# Editing a minibinder against a RelE/StbE family toxin

The target is a type II toxin-antitoxin system mRNA interferase toxin of the RelE/StbE family, from Lactobacillaceae.

Target sequence: MYNIKTTKLFDKRFANLGKYFLLSNDEIKEATEAIKYSIVELQQNGVLPDEYDDHVLEDEPWTGFNEYHVLDDLLVIYYRVDKKKNLRFTTITTHRELRKGNLD

Starting binder sequence: QASLSKEEMVEKISKHSDDGDDLKALANSGSAKDAKELFKTVMKKLKKQGNSKEAKRARRLLRILFFKIMKELKKQ

Co-folded model of the target and the binder:
């Protein structure tokens, strides 16, 4: 079982999705559930099923981070410390924000 | 934050497949064994629909629904 750690940025955005992202009320509900249960799956299994499109980013400045989808253009960024079975949840973001390299 | 009801999830998933009866049966499952079998059946059917963003969304919603039902069954 993996240990989950989150940043202050992740916690702030997760608690306030509607403040940071242009989402309908339905999309906020769906994203909240998808984030919650994707973390449960990662904690229990160490991997996500294919529909999340979880993959390792290969481009600077995000080389080595993992990215997966919880809505069409809403992404979770985390990284793995596999030796310690730790997962560090860095932020919730969009493709546009990620391309700018601005995670903080 | 607000959450999706089981009924809302069944409705959203049903927009992408003709699995409405199986989804309702899953949402109302009384045993973990039945819930797991229904989940596998519906997930298999959804995977045959390909990997469009809409198809992947339906599969994510199905997993959320399954987790909620398994959580409810653990309380019993």
């Amino acid at each position: 079982m993996y240990n989950i750690k989150t940043t202050k940025l992740f916690d702030k955005r997760f608690a306030n999705l509607g403040k940071y992202f242009l989402l309908s009320n339905d999309e906020i509900k769906e994203a909240t559930e998808a984030i919650k249960y994707s973390i449960v799956e990662l904690q229990q299994n160490g991997v996500l099923p294919d529909e999340y499109d979880d993959h390792v980013l290969e481009d600077e400045p995000w080389t080595g981070f993992n990215e997966y989808h919880v809505l069409d253009d809403l992404l979770v960024i985390y990284y793995r410390v596999d030796k310690k079975k730790n997962l560090r949840f860095t932020t919730i973001t969009t493709h546009r924000e990620l391309r700018k390299g601005n995670l903080d | 934050q607000a959450s999706l009801s089981k009924e809302e999830m069944v409705e959203k998933i049903s927009k992408h497949s003709d699995d409405g009866d199986d989804l309702k049966a899953l949402a109302n499952s009384g045993s973990a064994k039945d819930a797991k079998e229904l989940f596998k059946t519906v997930m298999k059917k959804l995977k045959k629909q390909g990997n469009s963003k809409e198809a992947k969304r339906a599969r994510r919603l199905l997993r959320i629904l399954f987790f909620k039902i398994m959580k409810e069954l653990k309380k019993q």

All structures and binding effects described here are computed predictions, not measurements.

## Round 1: F67M

What happens when methionine replaces Phe67 in the binder's fourth helix?

Prediction: F67M is predicted to stabilize the complex. Phe67 lies against target Tyr37 and Glu41; methionine keeps these contacts and also reaches Val40. A flexible nonpolar chain may fit this helical surface better than a rigid ring. The edit joins the parent sequence, the best design so far, on which the next round builds.

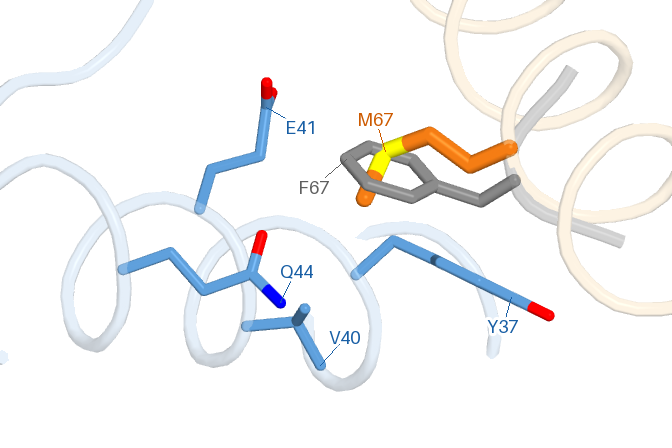
F67M, with the old side chain in gray, the new one in orange, and target Tyr37, Val40, Glu41 and Gln44 in blue. Dashes in these pictures mark polar contacts in a single prediction; the text goes by what most predictions agree on, which may be fewer bonds.

## Round 2: R60K

How does lysine compare with Arg60 in the binder's fourth helix?

Prediction: With R60K, predicted binding is much weaker. Arg60 rests against target Glu51 and Tyr52 and hydrogen-bonds to the Glu51 backbone, whereas the variant cannot be placed reliably on the target. Since lysine keeps the charge, arginine's flat, hydrogen-bonding guanidinium group probably matters.

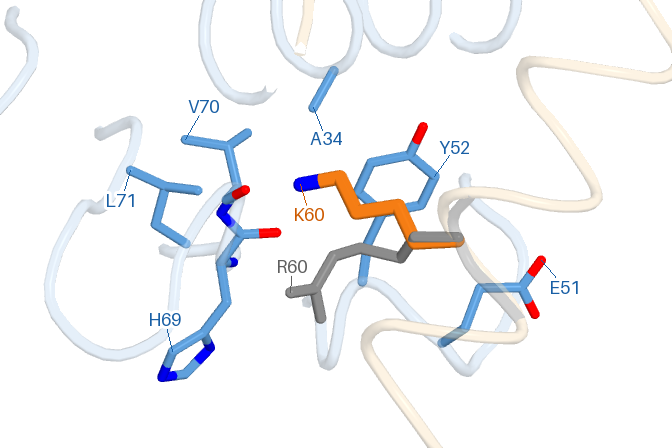
R60K laid onto the parent's pose, near target Glu51, Tyr52 and His69.

## Round 3: L4R

What does arginine do in place of Leu4, in the binder's N-terminal loop?

Prediction: L4R is computed to be highly unfavorable. Leu4 nestles against target Lys29, Glu30 and Glu33, with a backbone hydrogen bond to Glu33. Arginine might seem suited to those acids, yet no convincing bound arrangement emerges. The site may instead reward nonpolar packing against the stems of these side chains.

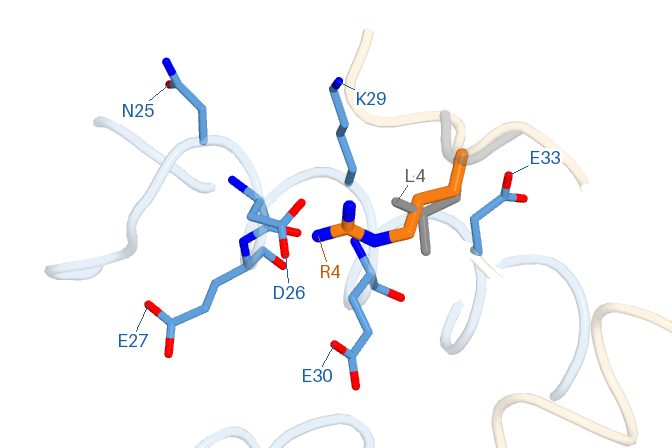
L4R superimposed on the parent's pose, beside target Lys29, Glu30 and Glu33.

## Round 4: L61A

What follows from shortening Leu61, in the binder's fourth helix, to alanine?

Prediction: The L61A variant is expected to be a much weaker binder. Leu61 contacts target Glu30, and with alanine the binder's placement becomes uncertain. A methyl group may leave a gap at the interface or support the helix less well.

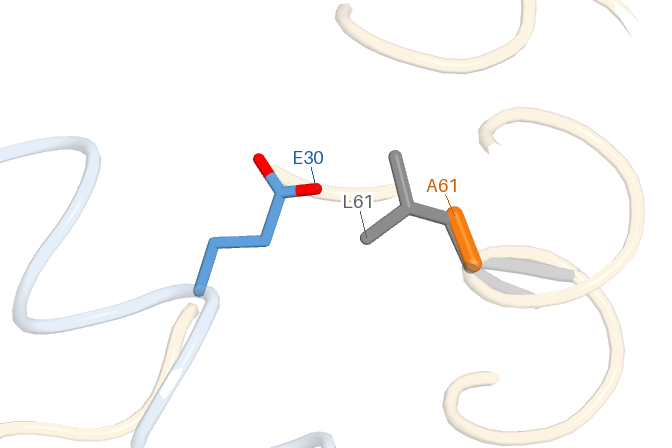
L61A overlaid on the parent's pose, with target Glu30.

## Round 5: R57N

How does the complex respond to asparagine at binder Arg57, a turn earlier in that helix?

Prediction: R57N is predicted to destabilize it severely. Arg57 lies against target Glu30 and forms a salt bridge with it; the variant has no dependable docked structure. Asparagine is short and neutral, so losing that charge pairing is a likely cause.

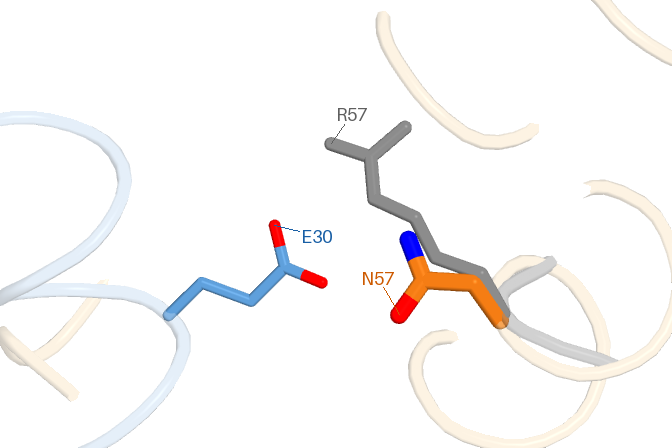
R57N laid onto the parent's pose, next to target Glu30.

## Round 6: Q1E

What is the effect of glutamate in place of Gln1, at the binder's N-terminus?

Prediction: Predicted affinity is far lower with Q1E. Gln1 touches and hydrogen-bonds to target Thr32, while the variant's binding mode is unresolved. Glutamate is similar in shape, but its side chain is negative and cannot donate a hydrogen bond; either difference could be responsible.

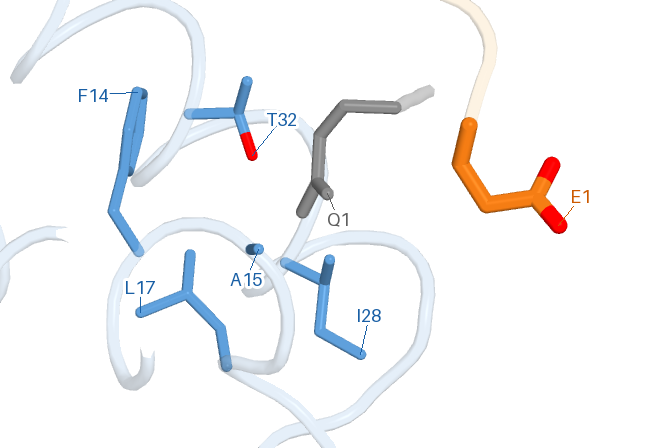
Q1E with target Phe14, Ala15, Ile28 and Thr32.

## Round 7: M67Q

How does glutamine fare in place of the binder's new Met67?

Prediction: M67Q is computed to be strongly unfavorable. Met67 covers target Tyr37, Val40 and Glu41, but glutamine yields no trustworthy model of the complex. As glutamine is also flexible and of similar length, the position seems to need nonpolar character, which methionine and phenylalanine share.

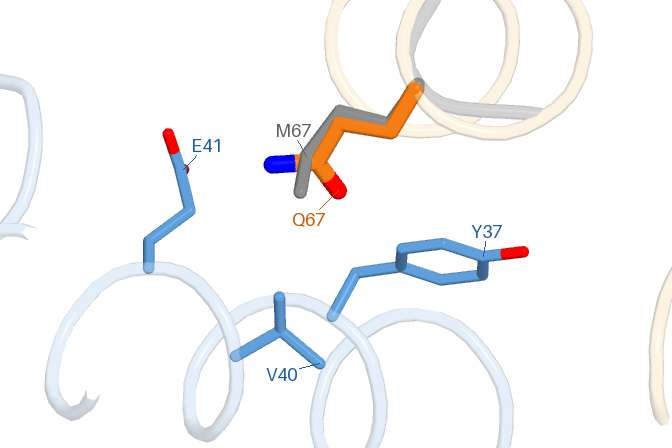
M67Q superimposed on the parent's pose, with target Tyr37, Val40 and Glu41.

## Round 8: I64V

What comes of trimming Ile64, in the binder's fourth helix, to valine?

Prediction: I64V makes predicted binding weaker. Ile64 sits against target Glu33, Ala34 and Tyr37. Valine, a carbon smaller, retains Glu33 and Tyr37 but misses Ala34, suggesting a looser fit.

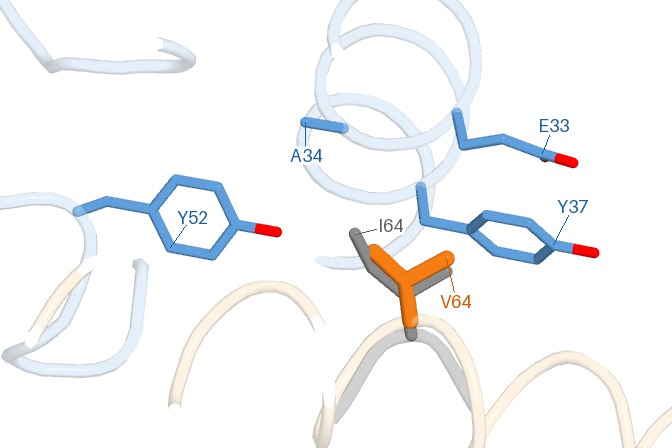
I64V among target Glu33, Ala34, Tyr37 and Tyr52.

## Round 9: R60N

What if binder Arg60 becomes asparagine?

Prediction: R60N is predicted to destabilize the complex greatly. Asparagine touches and hydrogen-bonds to target Tyr52 but gives up arginine's hold on Glu51. The binder shifts: its Lys56 loses a salt bridge to target Asp53, and its Arg57 and Met67 stop packing against Glu30 and Val40, respectively. Together with the lysine result, this suggests that arginine's reach and head group keep the helix in register.

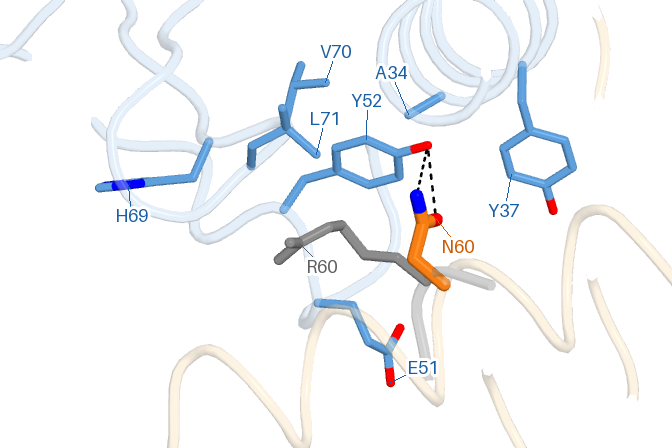
R60N with target Tyr37, Glu51, Tyr52 and His69.

## Round 10: K44A

What does alanine do in place of Lys44, in the binder's third helix?

Prediction: Predicted affinity is higher with K44A. Neither residue makes lasting contact with the target, so the contacts at this position do not explain the gain; an effect on the binder's own fold is possible, since alanine favors helices. The parent sequence now carries K44A+F67M.

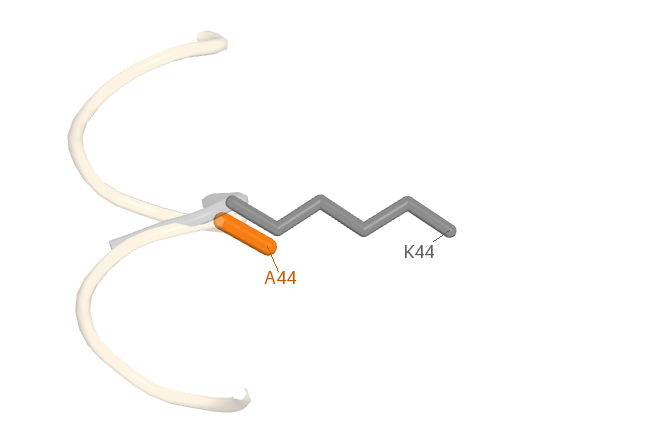
K44A, with no target residue close enough to be drawn.

## Round 11: I64V

How does valine at binder position 64 fare with Ala44 present?

Prediction: This time I64V leaves predicted binding about the same. Valine again keeps target Glu33 and Tyr37 and loses Ala34, so these contacts do not account for the difference from round 8. Reaching Ala34 appears not to be essential, but the parent sequence retains Ile64.

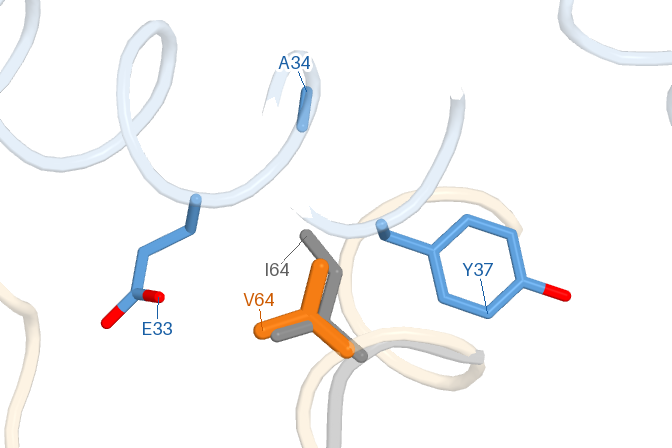
I64V beside target Glu33, Ala34 and Tyr37.

## Round 12: R63F

What happens when phenylalanine replaces Arg63 in the binder's fourth helix?

Prediction: R63F is expected to give a far weaker binder. Arg63 lies along target Tyr37, Pro49 and Glu51, forming a salt bridge with Glu51. The ring still touches Pro49 and Glu51 but loses Tyr37 and the bridge, and binder Lys56 also leaves Glu51. New contacts from binder Met9 to target Glu33 and from Met67 to Glu41 apparently cannot offset the lost charge pairing.

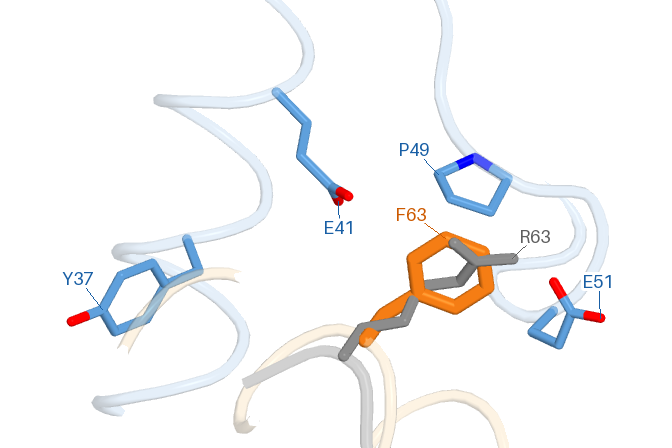
R63F with target Tyr37, Glu41, Pro49 and Glu51.

## Round 13: L4F

How does phenylalanine compare with the binder's Leu4?

Prediction: L4F is computed to be roughly neutral. The ring preserves packing with target Lys29 and Glu30 and the backbone hydrogen bond to Glu33, while trading packing against Glu33 for Asp26. Binder Glu8 also no longer sits near the like-charged Asp26. Another bulky nonpolar residue thus seems acceptable, though Leu4 stays in the parent sequence.

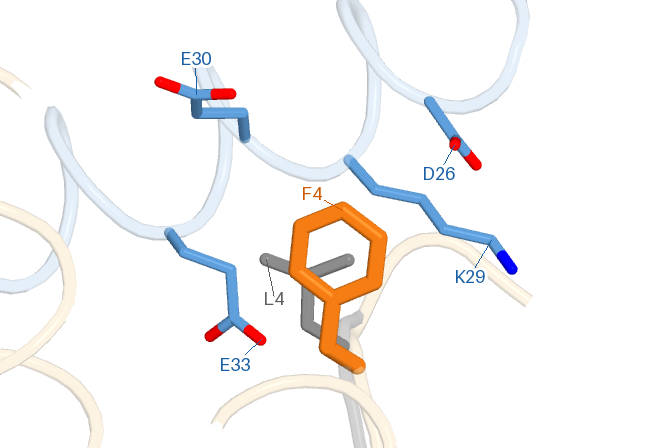
L4F near target Asp26, Lys29, Glu30 and Glu33.

## Round 14: S3T

What is the effect of threonine at Ser3, in the binder's N-terminal loop?

Prediction: Predicted affinity is essentially unchanged by S3T. Serine only grazes target Lys29 and Glu33, whereas threonine, with its extra methyl group, settles against Glu33. That contact seems to add little, and the edit is not carried forward.

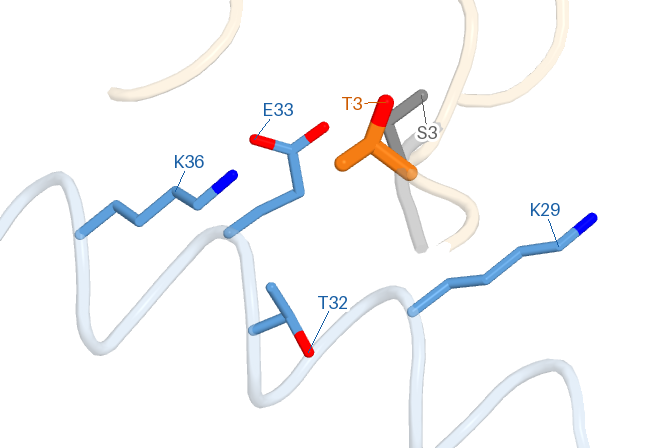
S3T with target Lys29, Thr32, Glu33 and Lys36.

## Round 15: K53Y

What follows when tyrosine replaces Lys53 in the binder's fourth helix?

Prediction: Predicted binding is much weaker with K53Y. Lys53 touches target Asp72 and forms a salt bridge with it. Tyrosine lies against Leu71 and Asp72 and hydrogen-bonds to the Asp72 backbone, but carries no charge. Elsewhere, binder Met67 and Lys68 gain packing with target Glu41 and Tyr37, respectively, while binder Arg63 loses its packing with Tyr37 and Glu51. The missing bridge and the change at Arg63 probably outweigh the gains.

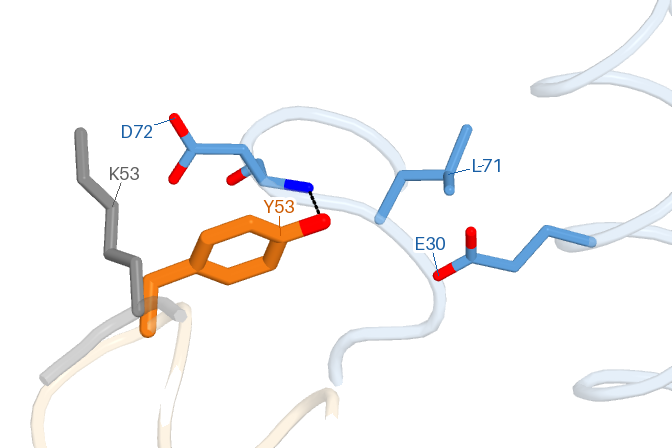
K53Y with target Glu30, Leu71 and Asp72.

## Round 16: L4G

What if binder Leu4 becomes glycine?

Prediction: L4G is predicted to destabilize the complex sharply. Glycine merely brushes target Lys29, losing leucine's packing and the backbone hydrogen bond to Glu33. Binder Met67, Lys68 and Arg63 gain and lose the same contacts as in round 15, and binder Lys71 approaches the like-charged target Lys36. With phenylalanine tolerated and arginine disfavored, nonpolar bulk appears to anchor this loop.

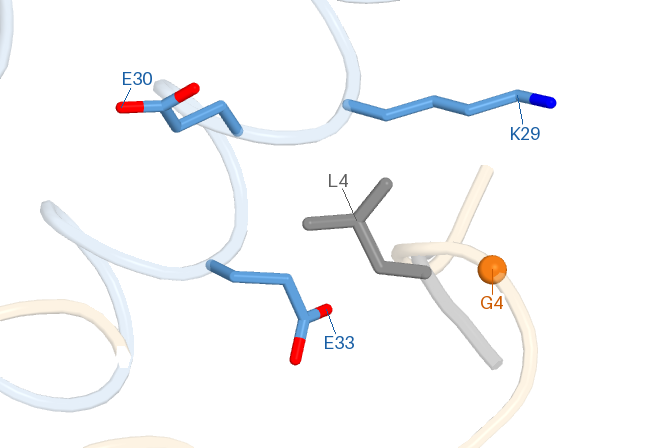
L4G beside target Lys29, Glu30 and Glu33.

## The final design: K44A+F67M

The best design overall carries K44A+F67M. Its interface is modelled with confidence, and it is expected to be a much stronger binder than the starting design.

Final binder sequence: QASLSKEEMVEKISKHSDDGDDLKALANSGSAKDAKELFKTVMAKLKKQGNSKEAKRARRLLRILFMKIMKELKKQ

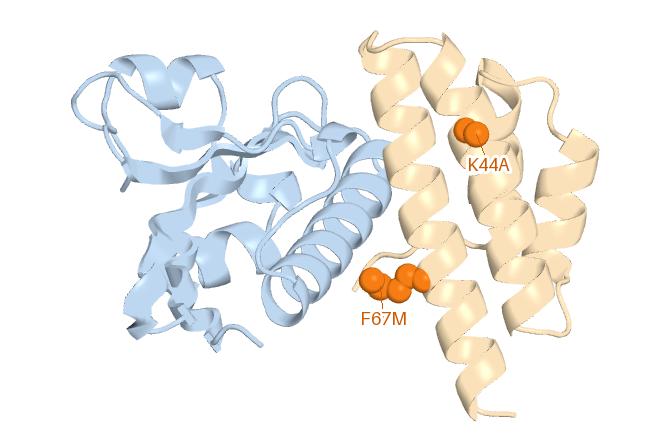
The whole final complex, with the target in pale blue, the binder in pale orange, and binder Ala44 and Met67 side chains as orange spheres.

## What this target wants from a binder

The predictions favor a helix that meets the target's acidic residues with positive side chains: binder Lys53 with target Asp72, Arg57 with Glu30, and Arg63 with Glu51. Binder position 60 prefers arginine, which hydrogen-bonds to the Glu51 backbone, even over lysine. Binder Glu8, Lys12, Arg59 and Lys68 form further modelled salt bridges whose importance is untested.

Nonpolar packing complements these charges. The favored binder residues are leucine or phenylalanine at position 4, against target Lys29 and Glu30; leucine at 61, against Glu30; isoleucine at 64, against Ala34 and Tyr37; and methionine at 67, against Tyr37 and Val40. Valine at 64 is at best neutral, and away from the interface alanine is preferred to lysine at 44.

The predictions argue against neutral replacements at binder positions 53, 57, 60 and 63, even ones that create new contacts. They also disfavor glutamate at 1, arginine or glycine at 4, alanine at 61 and glutamine at 67.